# Mutating a helical minibinder against an MPN domain protein

The target is an MPN domain-containing protein from a Micrarchaeota archaeon, and the sequence shown may be one domain of it. The binding site spans a helix and neighbouring strands and loops, mixing hydrophobic side chains with charged ones.

Target sequence: MASEFQVYFNETAFNRALGHFSQAAERGLEALGFLLGNVFSFDGSKYVLVEDYVTADNDATAVSVSFSPTAFERLAQELKQKQENVIVGWAHSHPSYGCFLSSTDVRTQTVFFPEDFHFALVCDPVRAESKAFKVRDGRTREVSFAVVRKK

Starting 82-residue minibinder: SEEKIKKIVEIVKEIAGGSDQNDLDAAQILLPMLYDFDSSKELKKEIVEYIIELLEKVGDKYKSPEEIEKEAKELEEEFLKN

Modelled complex:
Amino acid sequence: MASEFQVYFNETAFNRALGHFSQAAERGLEALGFLLGNVFSFDGSKYVLVEDYVTADNDATAVSVSFSPTAFERLAQELKQKQENVIVGWAHSHPSYGCFLSSTDVRTQTVFFPEDFHFALVCDPVRAESKAFKVRDGRTREVSFAVVRKK
Amino acid sequence: SEEKIKKIVEIVKEIAGGSDQNDLDAAQILLPMLYDFDSSKELKKEIVEYIIELLEKVGDKYKSPEEIEKEAKELEEEFLKN
């Protein structure tokens, strides 16, 4: 089980992300946020457990590139409150047009999420589809993920 | 605004000092603040100097994304030979 997936989401964190994306999609908007959690090593491989989702937009219409200062303040407050968590990735939505990383998304990942364990979740809340990606040499690679219920 | 960025700087100083990854996270939060055109030169210089301090603390433990990706490619090539 632990070696089968590179990424595991706490169900609550995953549902917070989906709820945010679905809410924005009702307004015809994309949404994005930060993924927080922990990194574990097993047999030379790193694995991620996502524990929390922090929204990165505040209902602004320009969502495709901008992590605003307000978003970074929110991120910093969450990391301060739960210092065992680290930034493990980001998530954003593509309502009705599928799960992929655009060239702008690849740049965002490369600049702001540079660690080998960092990843992007892309959700299409209209198609009910989600995929996780890593970026290597400017190219995307889909990675498997699982959603787990916390006891 | 410059006041919000100063607040962010104070918060990340409370994040830093825990683990190497906490220091890297603090640096990653501060990088985009350098693109705020309304911030003073003095604040930007303070932020740059602090980012450098954080990255120097992490030292040889920190690798750039490009270095990590290069190493992963080299390992994959070795695996395919086996």

All structures and binding changes here are predicted by a computational model, not measured.

In the starting design, binder helix 1 lays I8, I11 and I15 along the target helix. Binder K4 and K7 form salt bridges with target E73, and binder E14 forms one with target K80. From binder helix 2, I29, P32 and M33 gather around target F72, while D25 hydrogen-bonds to the backbone of target I87.

Each trial mutates the best design so far, called the reference, and is compared with it. Mutations always refer to binder residues.

## Trial 1: E14W and E69D

Introduced into the binder, E14W and E69D lower the predicted affinity. In the reference, E14 lies against target K80 and pairs with its charge, while binder E69, in helix 4, makes no steady contact. Tryptophan cannot form that salt bridge, a plausible cause of the loss, although the variant cannot be placed reliably on the target. The starting design remains the reference.

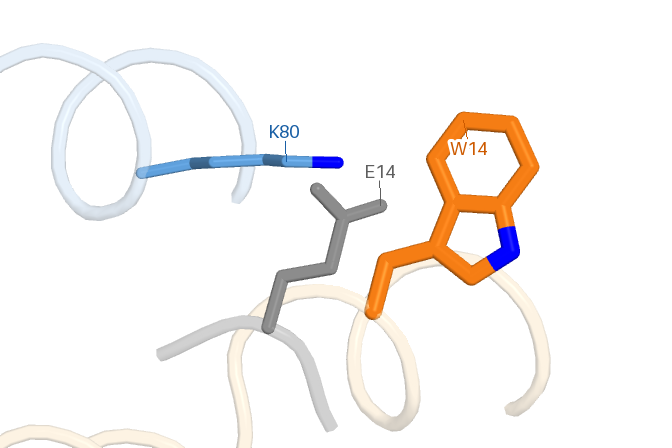
E14W beside target K80, with the old side chain in gray, the new one in orange and the target in blue. In every panel, a dashed line is a polar contact in that particular model; some don't hold up in repeat predictions, and the text doesn't count them.

## Trial 2: Q28R and E78Y

The computed verdict on Q28R with E78Y is strongly beneficial. Like the glutamine it replaces in helix 2, R28 rests against target P114, but its long, positive side chain adds a salt bridge to target E115. In helix 4, Y78 reaches target F112, where glutamate had no steady partner. The binder shifts, separating D25 from target V86 and P32 from target F112. Either new contact could explain the gain, and both mutations are carried forward.

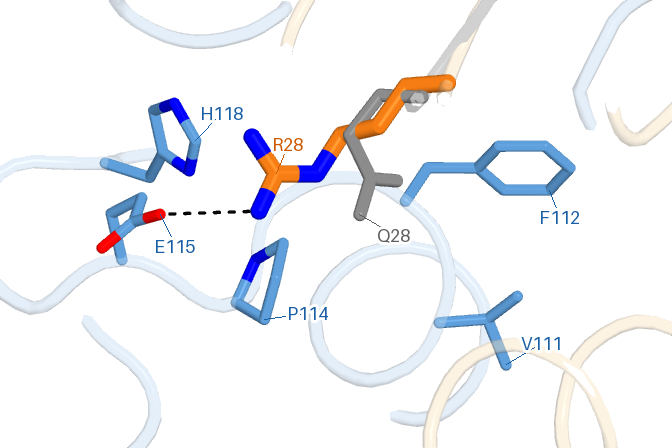
Q28R with target V111, F112, P114, E115 and H118.

## Trial 3: Q21R and R28T

Of the reference and the variant carrying Q21R and R28T, the reference is predicted to bind far better. Position 21, in helix 2, keeps its contact with target V86 and trades target F117 for V39. The short, neutral T28 touches target I87 in a shifted pose, giving up target P114 and E115. The lost salt bridge is a likely cost, though Q21R may contribute. Neither mutation is kept.

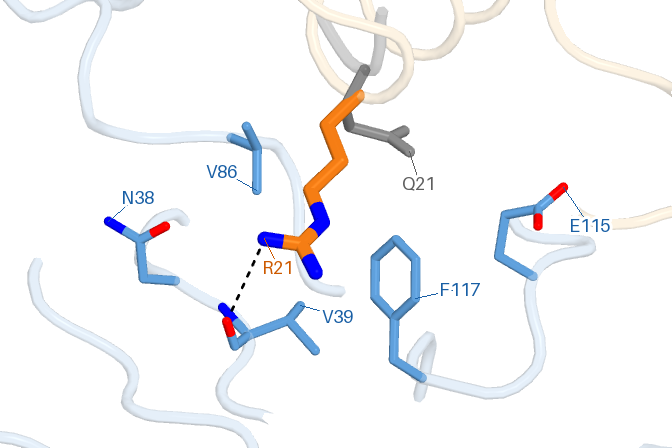
Q21R with target N38, V39, V86, E115 and F117.

## Trial 4: E74R and Y78E

For E74R with Y78E, predicted affinity is essentially flat. In helix 4, E74 only grazes target R107, T110 and V111, and Y78 leans on target F112. Neither replacement holds a steady contact, while binder P32 regains target F112. Since Y78 can be reverted at little apparent cost, Q28R probably supplies most of the gain in trial 2, although E74R makes the test imperfect. The reference stands, with Y78 retained.

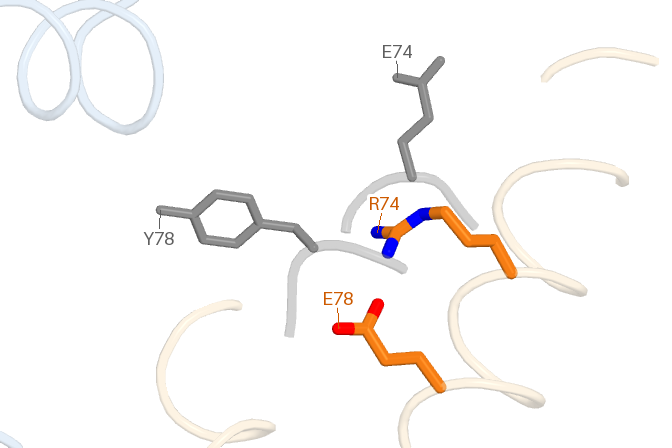
Y78E and E74R, with the old binder laid onto the new pose and no target residue near enough to draw.

## Trial 5: R28M and K63E

If we introduce R28M and K63E, we see much looser predicted binding. Methionine is long and flexible but lacks the charge that pairs R28 with target E115. K63, in a binder loop, only brushes target P114, and glutamate there might be repelled by the adjacent target E115. Both explanations are tentative because the variant's placement is uncertain. The reference is unchanged.

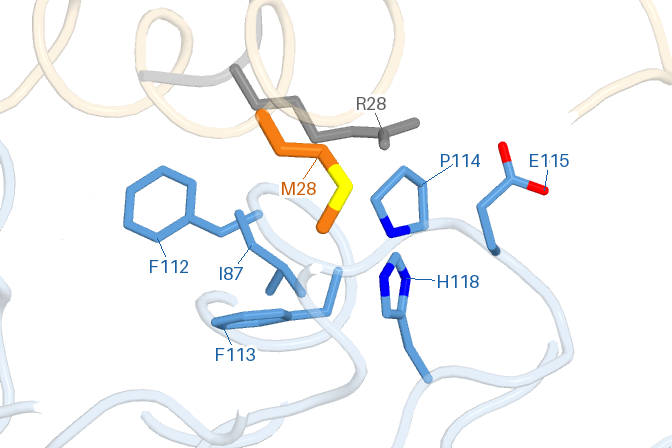
R28M with target I87, F112, F113, P114, E115 and H118.

## Trial 6: P32M and D36N

With P32M and D36N in place, the target is predicted to be engaged far better than by the reference. In helix 2, P32 touches only target F72, whereas M32 reaches among target F34, F72 and F112. Flexible, hydrophobic methionine suits such an aromatic cluster, and removing proline may also steady the helix. One turn along, neutral N36 meets target F67 and F72, where charged aspartate had no stable contact.

As the binder shifts, I8 gains target F72, D25 regains target V86 and R28 gains target H118, while K7, I11 and I29 lose some packing along the target helix. The credit cannot be divided between the mutations, and both enter the reference.

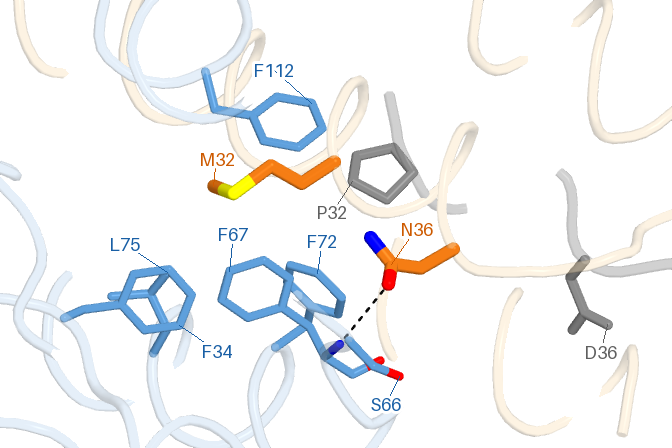
P32M and D36N with target F34, S66, F67, F72, L75 and F112.

## Trial 7: E14R and N36G

Introduced together, E14R and N36G severely compromise predicted affinity. E14R replaces the acidic partner of target K80 with a like charge. N36G removes the side chain lying against target F67 and F72, and glycine tends to destabilize helices. Either could be responsible, but there is no dependable model of the new contacts. Both are discarded.

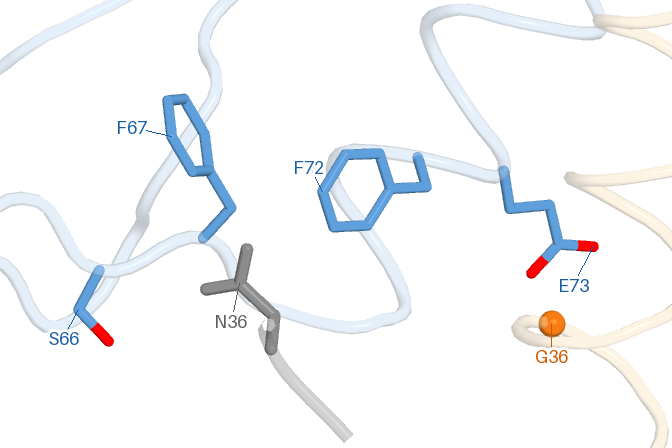
N36G with target S66, F67, F72 and E73, the variant laid onto the earlier design's pose.

## Trial 8: M33G and Y35R

The computed verdict on M33G with Y35R is strongly detrimental. In helix 2, M33 sits against target F72, which glycine scarcely reaches. R35 still meets target F112, but offers a charged group in place of an aromatic ring. Binder I8 and F37 also lose target F72 and P69, respectively. Poorer coverage of hydrophobic surface is a reasonable explanation, and the reference stands.

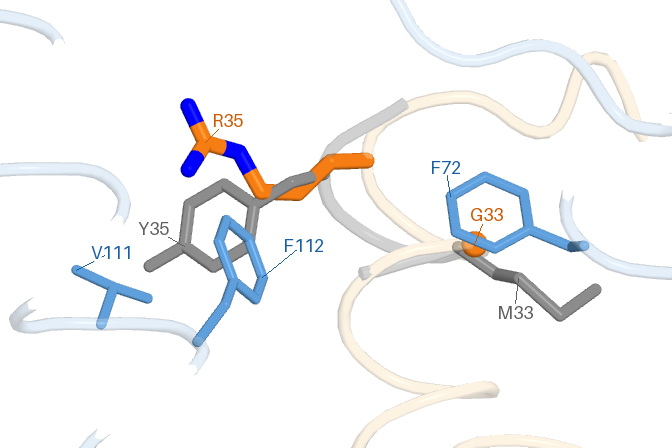
Y35R and M33G with target F72, V111 and F112.

## Trial 9: I15L and Y62W

Between the reference and the variant with I15L and Y62W, the prediction favors the reference by far. I15, in helix 1, fits against target A76 and L79, while the binder loop residue Y62 has no lasting target contact. Leucine's different branching may fit poorly, or tryptophan may disturb the binder's fold. With no trustworthy pose for the variant, the contacts cannot decide. Neither mutation is kept.

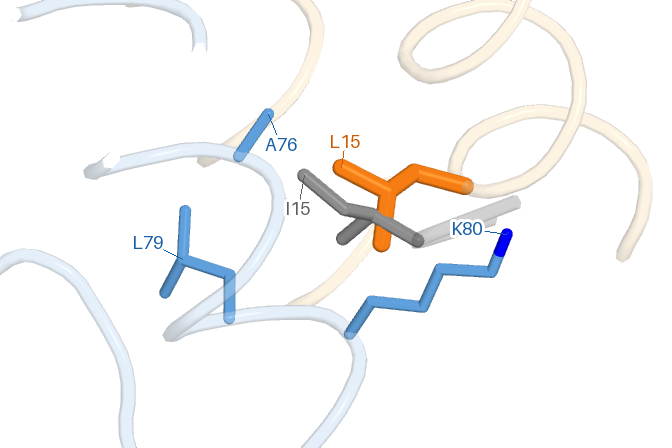
I15L with target A76, L79 and K80.

## Trial 10: I8V and F37Y

For I8V with F37Y, predicted affinity stays about level. The smaller V8, in helix 1, keeps target F72 and E73 but loses target P69. In the loop after helix 2, Y37 preserves the ring's contacts with target S68, P69 and F72 and adds hydrogen bonds to the backbone of target F67 and S68. Elsewhere some packing returns, but binder K4 loses its salt bridge. Gains and losses may cancel, and the reference is retained.

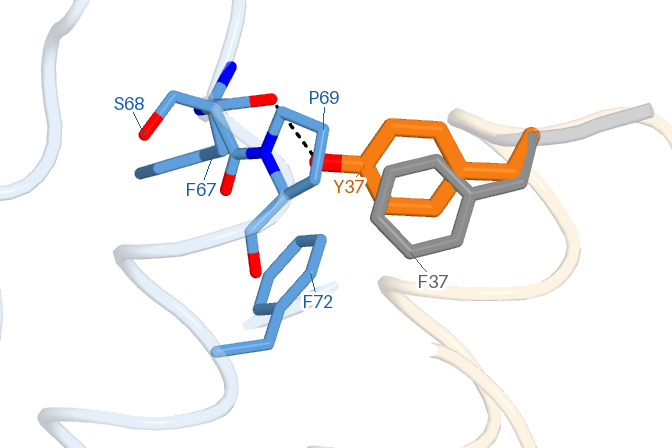
F37Y with target F67, S68, P69 and F72.

## Trial 11: K7E and I29L

If we introduce K7E and I29L, modelled binding loosens. In helix 1, K7E turns a salt bridge with target E73 into a close approach of negative charges. In helix 2, L29 keeps target L75 and exchanges target I87 for F72 and A76. Because leucine remains well packed, repulsion seems the likelier cause, though it is not tested alone. The variant is set aside.

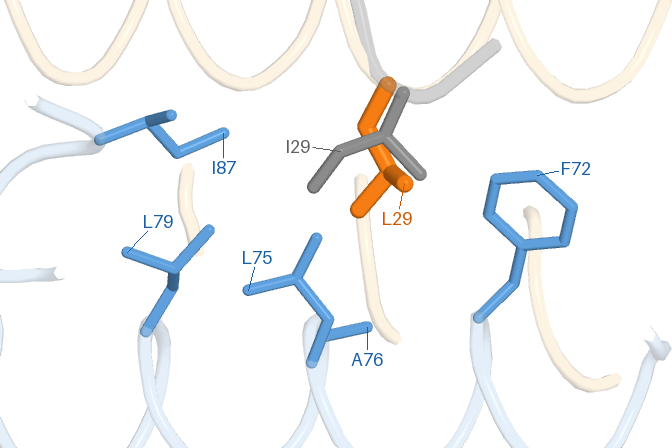
I29L with target F72, L75, A76, L79 and I87.

## Trial 12: D25P and M32A

With D25P and M32A in place, predicted engagement of the target is far worse. D25 touches target V86 and I87 and hydrogen-bonds to the latter's backbone. Proline's side chain cannot make that bond and may distort helix 2, while alanine is probably too short to replace M32 among target F34, F72 and F112. The variant's binding mode is unresolved, so these remain inferences. The reference stands.

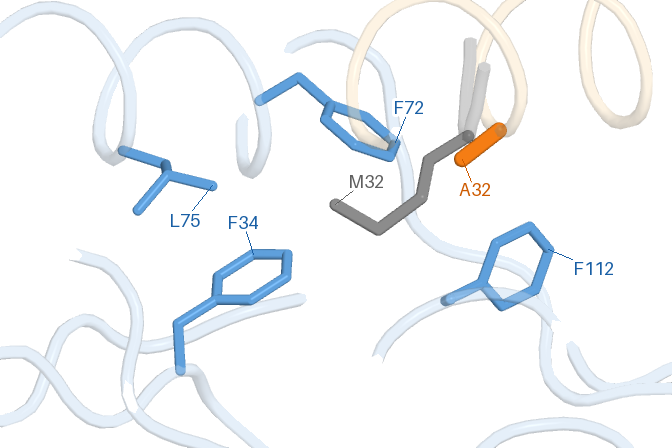
M32A with target F34, F72, L75 and F112.

## Trial 13: E14F and R28Y

Introduced into the binder, E14F and R28Y give a much lower predicted affinity. Aromatic rings replace the charges that pair with target K80 and E115, respectively, and R28's contacts with target F112, P114 and H118 are also at risk. No reliable complex emerges, but the result suggests that bulk cannot substitute for charge pairing at one or both positions. Neither mutation is carried forward.

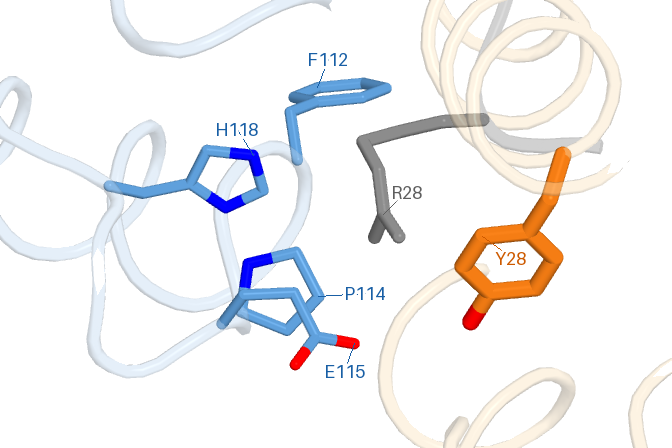
R28Y with target F112, P114, E115 and H118.

## Trial 14: L31V and M32Y

The computed verdict on L31V with M32Y is strongly unfavorable. Position 31, in helix 2, touches target F112 before and after. Y32 keeps target F72 and F112 but loses target F34, and binder R28 and N36 also lose packing. A rigid ring may fit the cluster less well than methionine, and valine may weaken the helix. The reference is unchanged.

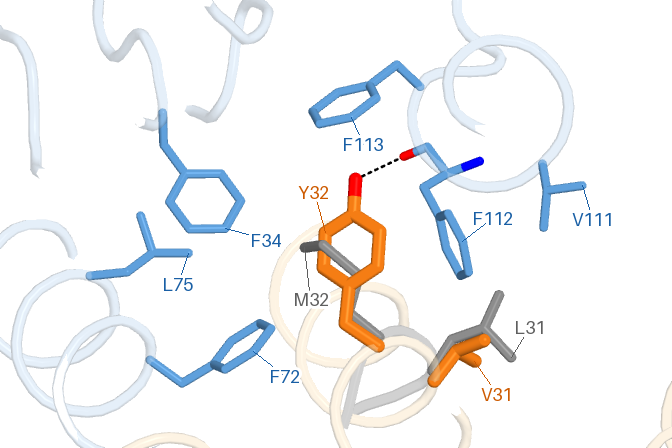
M32Y and L31V with target F34, F72, L75, V111, F112 and F113.

## Trial 15: V12I and E67Q

Of the reference and the variant with V12I and E67Q, the reference is expected to be much the better binder. V12, in helix 1, just skims target A76, and binder E67, in helix 4, has no steady target partner. Isoleucine might crowd a tight space, but the variant's position is uncertain and the contacts do not explain so large a loss. Both mutations are dropped.

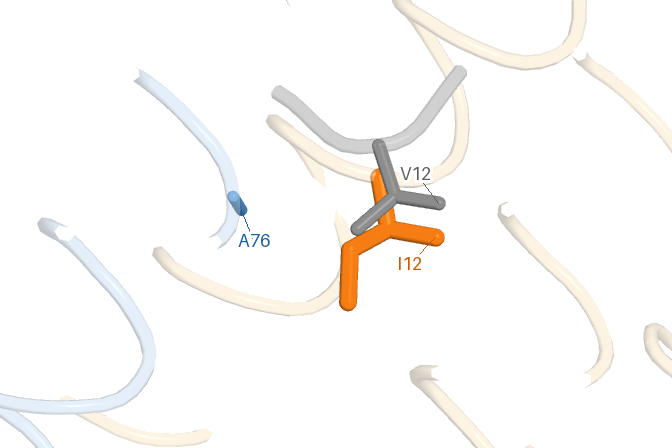
V12I beside target A76.

## Trial 16: I11Y and E14Q

For I11Y with E14Q, predicted affinity is sharply down. In helix 1, I11 nestles against target A76 and Q77, where tyrosine may be too large. Glutamine keeps roughly the shape of E14 but lacks the charge that attracts target K80. The variant has no well-defined pose to confirm either explanation, and the reference stands.

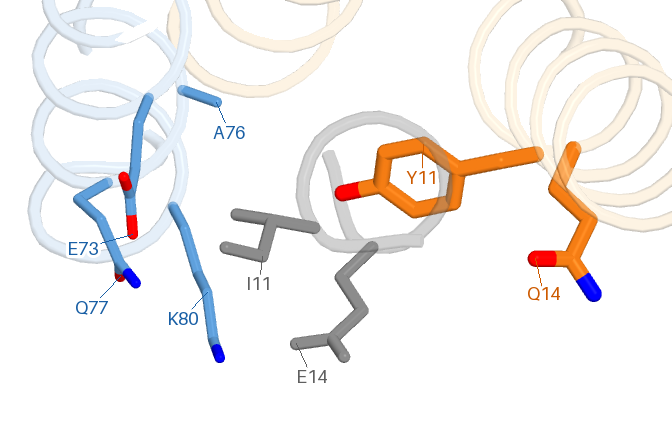
I11Y and E14Q with target E73, A76, Q77 and K80, the variant laid onto the earlier design's pose.

## The design with Q28R, P32M, D36N and E78Y

The highest-ranked design is the variant from trial 6. Its interface is modelled with confidence, and it is predicted to bind far better than the start.

Final sequence: SEEKIKKIVEIVKEIAGGSDQNDLDAARILLMMLYNFDSSKELKKEIVEYIIELLEKVGDKYKSPEEIEKEAKELEEYFLKN

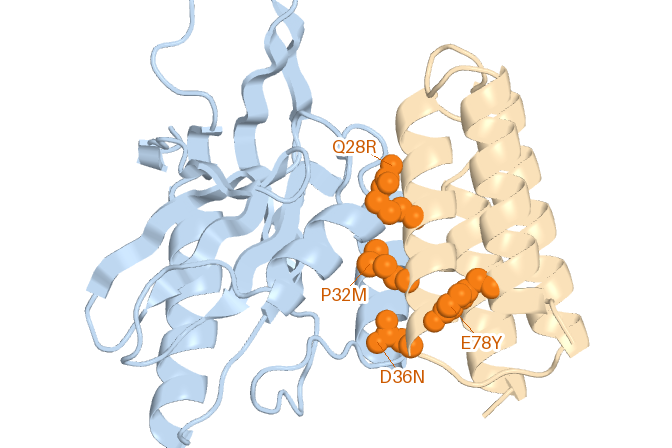
The final complex, with the target in pale blue, the binder in pale orange and side chains that differ from the start as orange spheres.

## What this target wants from a binder

The predictions favor hydrophobic coverage of target F34, F72 and F112. Binder helix 2 supplies it through a flexible methionine at 32, accompanied by neutral N36 and supported by L31, M33 and Y35, with an aromatic residue at 37 just beyond. Aliphatic side chains at binder positions 8, 11, 15 and 29 line the target helix.

Around this core, the predictions favor complementary polar groups: binder R28 for target E115, binder E14 for target K80, binder K7 for target E73, and binder D25 for the backbone of target I87. Binder Y78 appears dispensable, and I8V with F37Y is tolerated.

Because the mutations come in pairs, individual preferences are inferences. With that caution, the predictions argue against removing or reversing the charges at binder positions 7, 14 and 28, placing glycine or proline in helix 2, replacing M32 with a small or rigid side chain, and enlarging or reshaping positions 11, 12 and 15.